# Design review: a minibinder against a bacterial PIN domain

The target was a bacterial PIN domain-containing protein, possibly a single domain of a larger chain. Its binding site was a mostly helical surface that mixed acidic, amide and aromatic side chains.

Target sequence: MLRVVIDTNIWIRILLKGRVTLPILAAFNEDKFQLVMSQPLMEELHLVWNRPRLRERIDSSQAIRLEQQLQYRALWVELKTVPPNCRDPKDLPVLATAIDGKAEIIVSGDDDLRADDDLRAVMASYGIQLLGVHSFLKYLDEGDG

Starting 72-residue minibinder: MPSPTREEVEKMSIAELKAAINASLVEYHEALQAGEEKADPKGKISKGDREEMAEIRARLRELRDRLAELRQ

The predicted pose of the binder on its target:
Amino acid sequence: MLRVVIDTNIWIRILLKGRVTLPILAAFNEDKFQLVMSQPLMEELHLVWNRPRLRERIDSSQAIRLEQQLQYRALWVELKTVPPNCRDPKDLPVLATAIDGKAEIIVSGDDDLRADDDLRAVMASYGIQLLGVHSFLKYLDEGDG
Amino acid sequence: MPSPTREEVEKMSIAELKAAINASLVEYHEALQAGEEKADPKGKISKGDREEMAEIRARLRELRDRLAELRQ
């Protein structure tokens, strides 16, 4: 099964009912890919969604129900790899989770992460592609199998 | 609530593991919210509250690792 890491920003967009990202939640619910997760990445998600501005916009019961599914169904990995350098240190847990979880894809909405050609080359040497949301959904639709 | 022992976790069914995960998540988020309400304006959670949340995270790890073993 295709192993995928999903950037924190995308989960936030899903919790805010974003039309662009909701199809990713549908694909997850339909077992179209194996989500890979780590405790540091989950802690980042907790940090972001509990910011006062976001907390008042996110339905807390829906956020907890999403987290239950992540606990039940994700492939949880312990981080052992020192990831390659990147421009934003907040991206290091995403990179490490993908490497240690042997993910094939990182789905990121962050232009800075996807625009770093040196990083993309290093991640490609691990067999990992950095895709945006639309490219990922197209990949699932064309490569469903 | 006290964390189950390793022996207790090993005896849990899939349904019991999911229920324990669900209860632990509720406990975690209540502790986080309570810790933030007590924190100073900088939003830093006390050492005692951070230790409580770390214990719940360790419990969640044990529960989900066992659940994954049973599903293999």

At the start, binder helix 2 lay across target H46, E67, Q68, Q71 and Y72, while helix 3 also reached target Q39, E43 and the loop residue W76. All structures and binding effects described here were predicted computationally, not measured.

## 1. R61Q/A68R

Both mutations fell in binder helix 3, where R61 only grazed target E78 and A68 had no lasting contact. Predicted binding was stronger, and this mutant became the current lead. Binder Q61 made no steady contact, but R68 rested against target L75. The longer side chain may have bridged a gap that alanine could not, although neither mutation was tested alone.

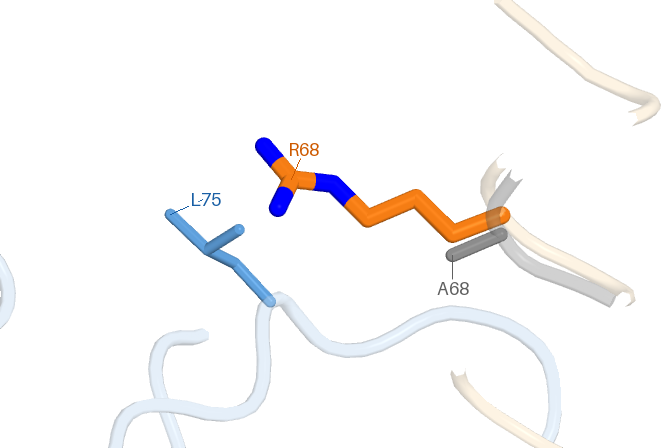
Binder A68R beside target L75, with the old side chain in gray, the new one in orange and the target in blue. Dashes in these pictures mark polar contacts in a single prediction; the text goes by what most predictions agree on, which may be fewer bonds.

## 2. L25W/R71Q

Binder L25, in helix 2, lay against target E67, Q68 and Q71, while binder R71, in helix 3, hydrogen-bonded to the backbone of target Y72. The pair was expected to enhance affinity and was carried forward.

Binder W25 covered target M42, H46, E67 and Q71 and hydrogen-bonded to E67, whereas binder Q71 only brushed target Y72. Binder Y28 moved from target H46 to a hydrogen bond with E43, and binder H29 lost its bond to target E67. The indole's broad face and NH donor plausibly suited this partly polar patch, but its contribution was not isolated.

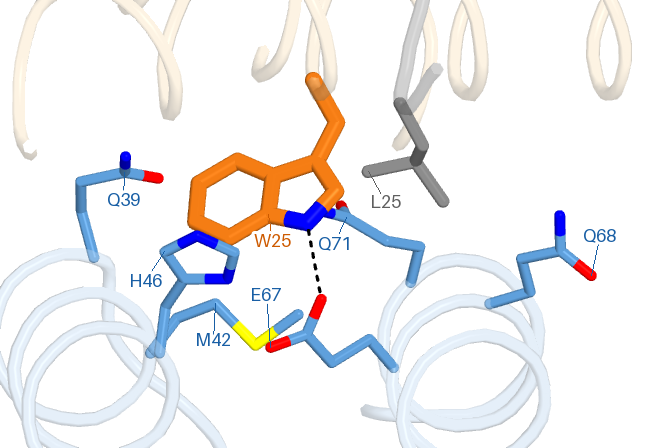
Binder L25W among target Q39, M42, H46, E67, Q68 and Q71.

## 3. K18V/H29F

In binder helix 2, K18 leaned on target Y72, and H29 both touched and hydrogen-bonded to target H46. The predicted effect was strongly negative. No reliable pose emerged, so the cause could only be inferred: valine lacks lysine's reach, and a phenylalanine ring cannot replace histidine's hydrogen bond.

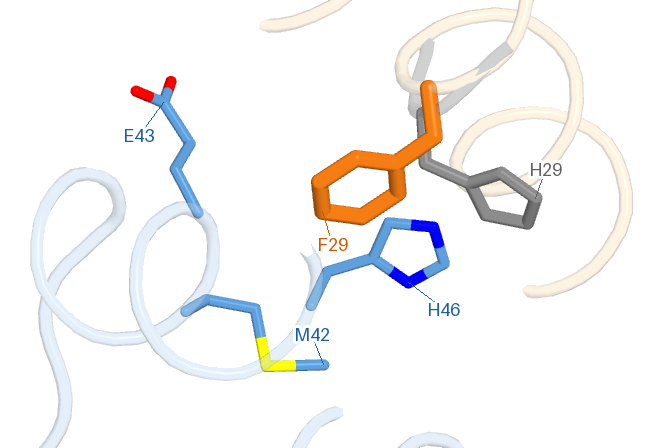
Binder H29F overlaid on the earlier design's pose, near target M42, E43 and H46.

## 4. L32Y/Q33I

Farther along binder helix 2, L32 contacted target E43 and L47, and Q33 skimmed target H46, L47 and N50. These mutations were predicted to weaken binding. Binder Y32 kept only target L47, and I33 had no stable partner. Binder W25 traded packing against target E67 for E43, while binder Q61 gained a hydrogen bond to the backbone of target W76. Isoleucine may have suited this polar edge poorly, but the contacts gave no clear explanation.

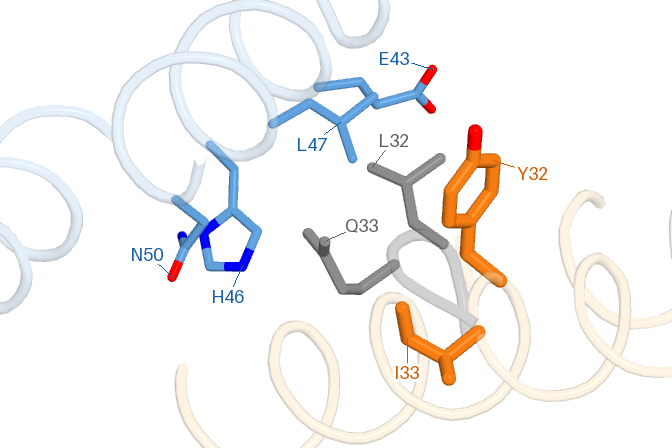
Binder L32Y/Q33I with target E43, H46, L47 and N50.

## 5. W25K/H29Q

This mutant replaced binder W25, which spanned target M42, H46, E67 and Q71, and binder H29, which bonded to target H46. Predicted binding was much weaker, and the binder could not be placed with confidence. Exchanging two rings for flexible chains probably removed much of the surface that fitted around target H46.

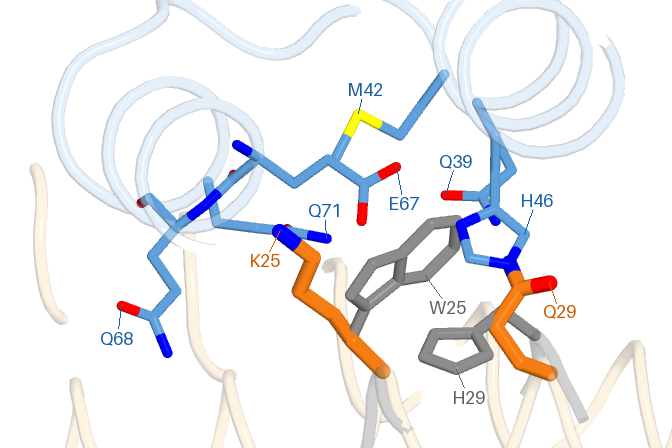
Binder W25K/H29Q overlaid on the earlier pose, with target M42, H46, E67 and Q71.

## 6. K18R/I21M

Binder K18 sat against target Y72, and I21, a turn along helix 2, against target Q71. The pair was expected to reduce affinity sharply. Both mutations preserved general character, so altered shape may have mattered, but there was no dependable pose to show how.

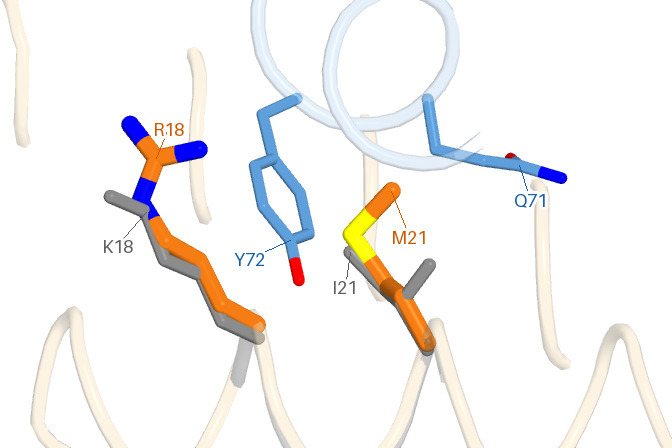
Binder K18R/I21M overlaid on the earlier pose, beside target Q71 and Y72.

## 7. W25Y/R68W

Binder W25 hydrogen-bonded to target E67 at the center of the site, while binder R68 touched target L75 and, in the current lead, bonded to target Q34. The mutations were predicted to weaken binding greatly, and the pose was uncertain. Tyrosine may not have reproduced the indole's geometry, and tryptophan at binder position 68 gave up arginine's flexible polar tip.

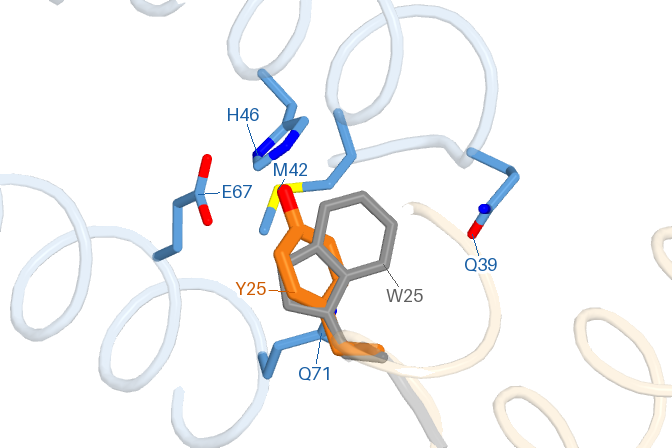
Binder W25Y overlaid on the earlier pose, among target Q39, M42, H46, E67 and Q71.

## 8. Y28H/R64E

Binder Y28 hydrogen-bonded to target E43, and binder R64, in helix 3, bonded to target Q39 and Q71 while lying against W76. Predicted binding was far weaker, with no trustworthy placement. The shorter side chains may have fallen short of these partners, and glutamate added negative charge near an already acidic site.

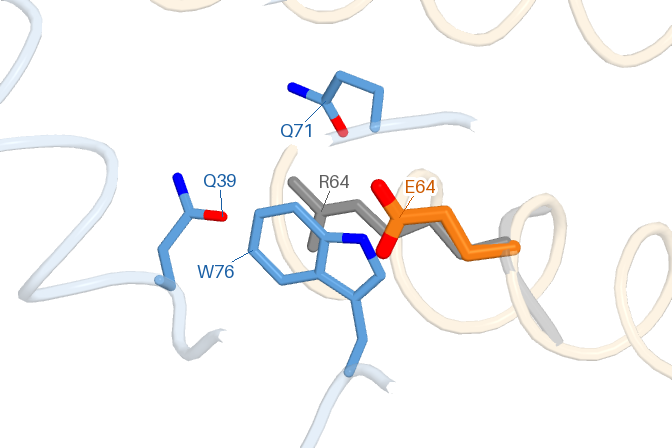
Binder R64E overlaid on the earlier pose, with target Q39, Q71 and W76.

## 9. W25T/R64Y

Binder W25 and R64 both met target Q71, the former also covering target M42, H46 and E67, the latter Q39 and W76. The predicted effect was large and negative, and no convincing complex formed in the model. Threonine was probably too small to fill the indole's place, while tyrosine could not offer arginine's several hydrogen-bond donors.

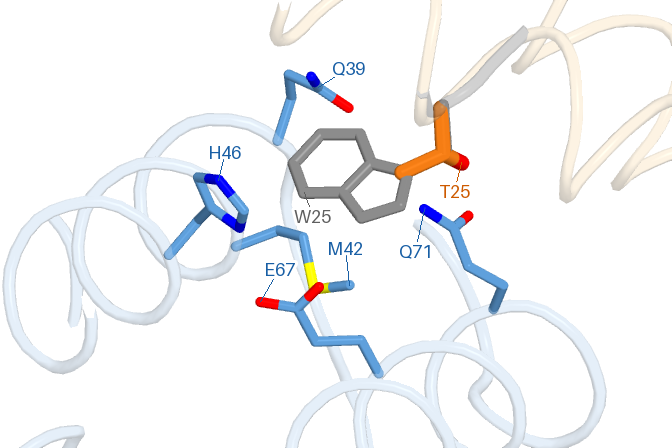
Binder W25T overlaid on the earlier pose, near target Q39, M42, H46, E67 and Q71.

## 10. N22R/Y28F

In binder helix 2, N22 nestled against target Q68 and Y72 and hydrogen-bonded to Y72, while Y28 bonded to target E43. This mutant was expected to reduce affinity substantially. The binder shifted, leaving R22 grazing target E78 and F28 against target L92 and P93. Binder W25, H29 and L32 also lost contacts. The original hydrogen bonds may have helped hold helix 2 in register.

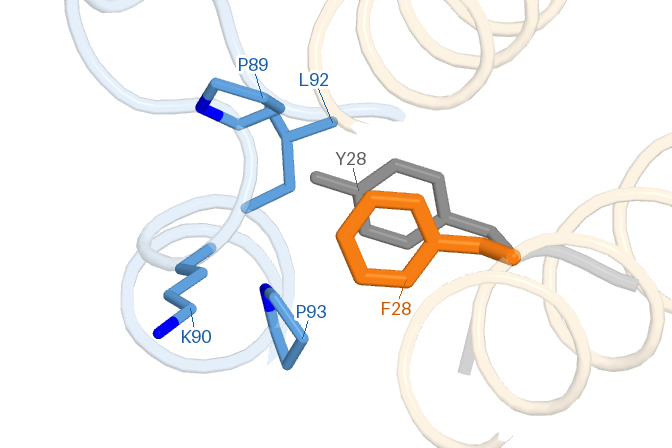
Binder Y28F near target P89, K90, L92 and P93, with the old binder overlaid on the new pose.

## 11. K18R/W25L

Binder K18, which touched target Y72, became arginine, and W25, which covered target M42, H46, E67 and Q71, reverted to leucine. Predicted binding was weaker. Binder R18 still met target Y72, but L25 reached only target E67, Q68 and Q71, and binder Y28 slipped from target E43 back to H46. This return to the starting arrangement suggested that tryptophan also helped position its neighbors.

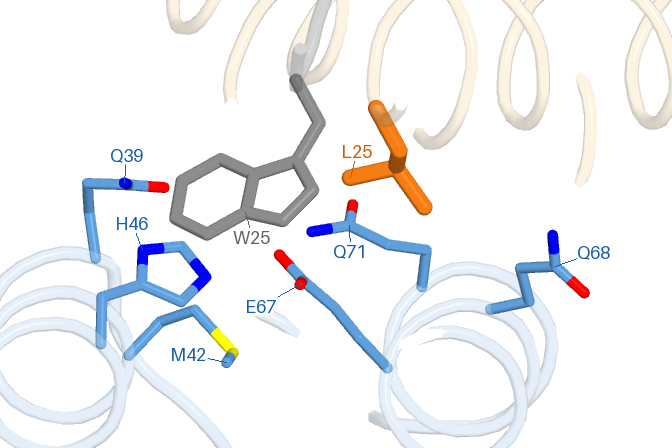
Binder W25L among target Q39, M42, H46, E67, Q68 and Q71.

## 12. Q33Y/R57L

Binder Q33 lightly touched target H46, L47 and N50, and binder R57, in helix 3, rested on target Q39. The pair was predicted to weaken binding severely, leaving no reliable pose. Added bulk at the rim or the loss of positive charge near target E43 could have been responsible.

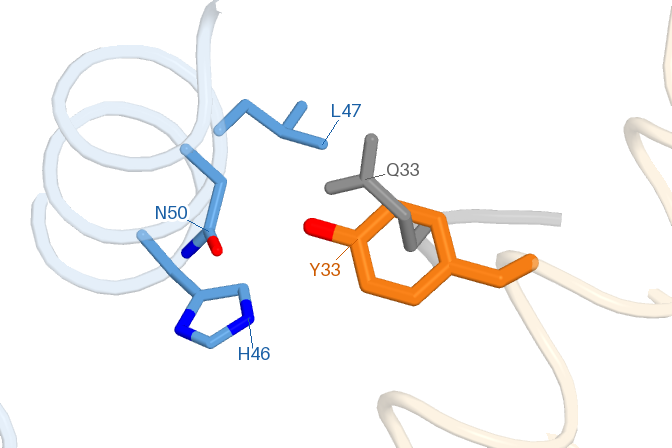
Binder Q33Y overlaid on the earlier pose, beside target H46, L47 and N50.

## 13. K18R/L32Y

These mutations lay far apart on binder helix 2, where K18 contacted target Y72 and L32 contacted target E43 and L47. The predicted effect was strongly negative, and the binder's placement was unresolved. Each new residue had kept a target contact in an earlier mutant, so the known contacts did not explain the size of the loss.

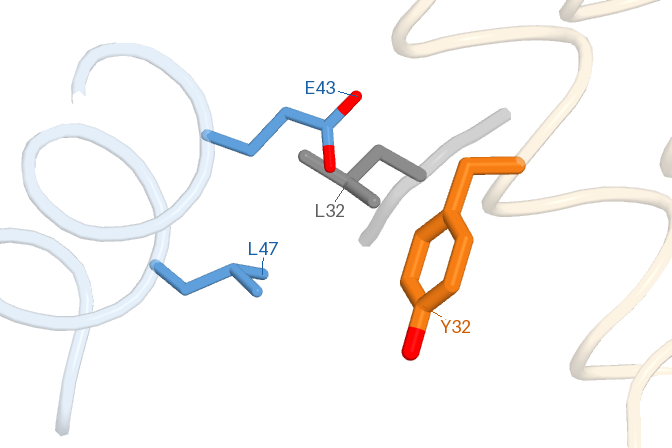
Binder L32Y overlaid on the earlier pose, with target E43 and L47.

## 14. W25L/Q33S

Smaller residues replaced binder W25, which bonded to target E67 and reached M42 and H46, and binder Q33, which brushed target H46, L47 and N50. The change was expected to reduce affinity. Binder L25 again settled on target E67, Q68 and Q71, and binder S33 had no persistent contact. Binder Y28 returned to target H46, to which binder H29 lost its hydrogen bond. The resemblance to mutant 11 pointed to the missing indole as a likely cause.

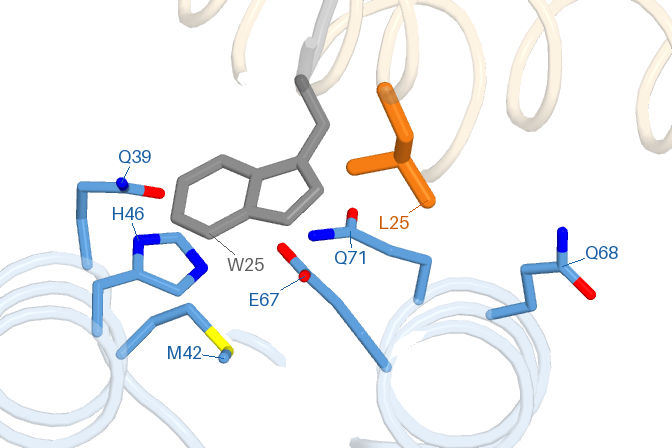
Binder W25L with target Q39, M42, H46, E67, Q68 and Q71.

## 15. Y28Q/R57I

Binder Y28 lay against target E43 and hydrogen-bonded to it, while binder R57 touched target Q39. Predicted binding was weaker than for the current lead. Binder Q28 bonded to target Q39 and E43, and binder I57 still touched Q39. Hydrogen bonds alone apparently did not make up for the lost ring packing, the lost positive charge, or both.

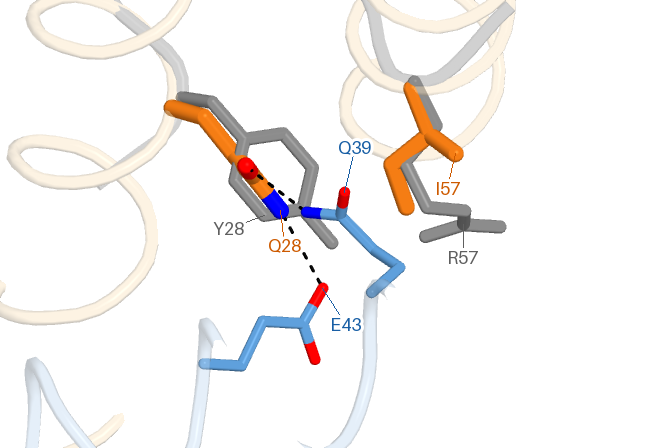
Binder Y28Q/R57I beside target Q39 and E43.

## 16. L32P/R64Y

Binder L32 sat against target E43 and L47, and binder R64 linked target Q39, Q71 and W76. These mutations were predicted to weaken binding greatly, and no credible pose was found. Proline probably disturbed helix 2, while tyrosine may again have broken up arginine's hydrogen-bond network.

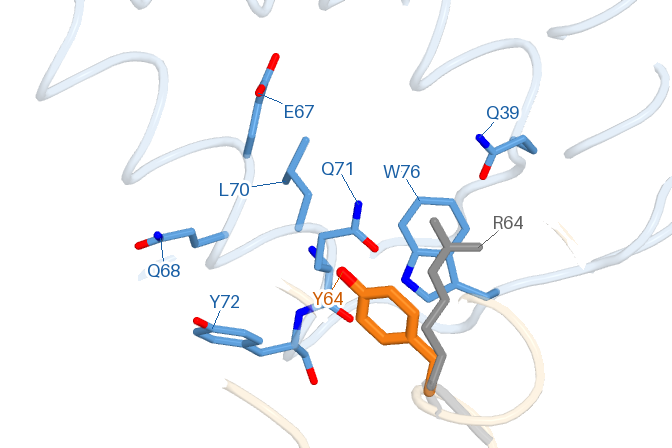
Binder R64Y overlaid on the earlier pose, among target residues including Q39, Q71, Y72 and W76.

## 17. I21L/L32Y

Binder I21 contacted target Q71, and binder L32 contacted target E43 and L47. The predicted effect was positive, making this mutant the current lead.

Binder L21 only grazed target Q71 and Y72, and binder Y32 rested on target L47. Target E43 gained packing from binder W25 and a salt bridge with binder R57, although binder R68 lost its bond to target Q34 and binder E36 left target L47. A small adjustment toward E43 may have accounted for the gain. Since L32Y had also appeared in two mutants with weaker predicted binding, the outcome seemed to depend on the accompanying mutation.

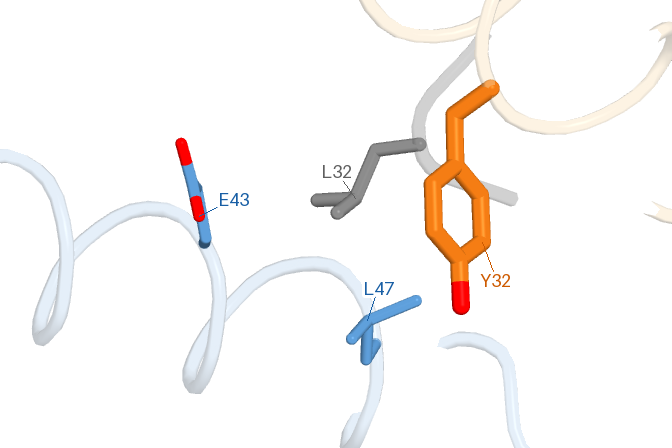
Binder L32Y beside target E43 and L47.

## The resulting design and what the target favored

Mutant 17 was the best design overall. It carried I21L/L25W/L32Y/R61Q/A68R/R71Q, its interface was modelled with confidence, and its predicted binding was far stronger than that of the starting design.

Final sequence: MPSPTREEVEKMSIAELKAALNASWVEYHEAYQAGEEKADPKGKISKGDREEMAEIRARLQELRDRLRELQQ

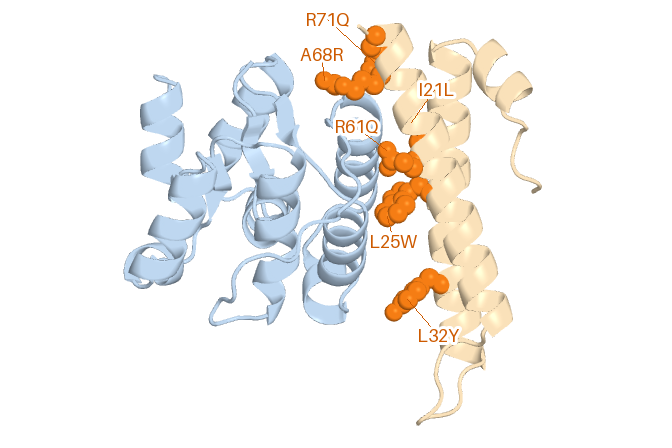
The final complex, with the target in pale blue, the binder in pale orange and side chains that differ from the start as orange spheres.

The predictions favored a row of aromatic side chains able to hydrogen-bond along binder helix 2. At its center, W25 covered target M42, E43 and H46 and bonded to E67. Binder Y28 engaged target E43, binder H29 met target H46, and binder position 32 covered target L47 with leucine or, alongside I21L, tyrosine. Target Y72 was held by the long chain of binder K18, the small amide of binder N22 and the hydrophobic binder L67.

On binder helix 3, the predictions favored long polar side chains: R57 for a salt bridge to target E43, R64 for target Q39, Q71 and W76, and Q61 and R68 for the target loop residues E78 and L75, respectively.

Predicted binding was weaker in mutants that shrank binder W25, replaced binder K18, N22, Y28, H29 or Q33, removed any of those arginines, or put proline in helix 2. Because the mutations came in pairs, these cautions apply most firmly to the combinations tried.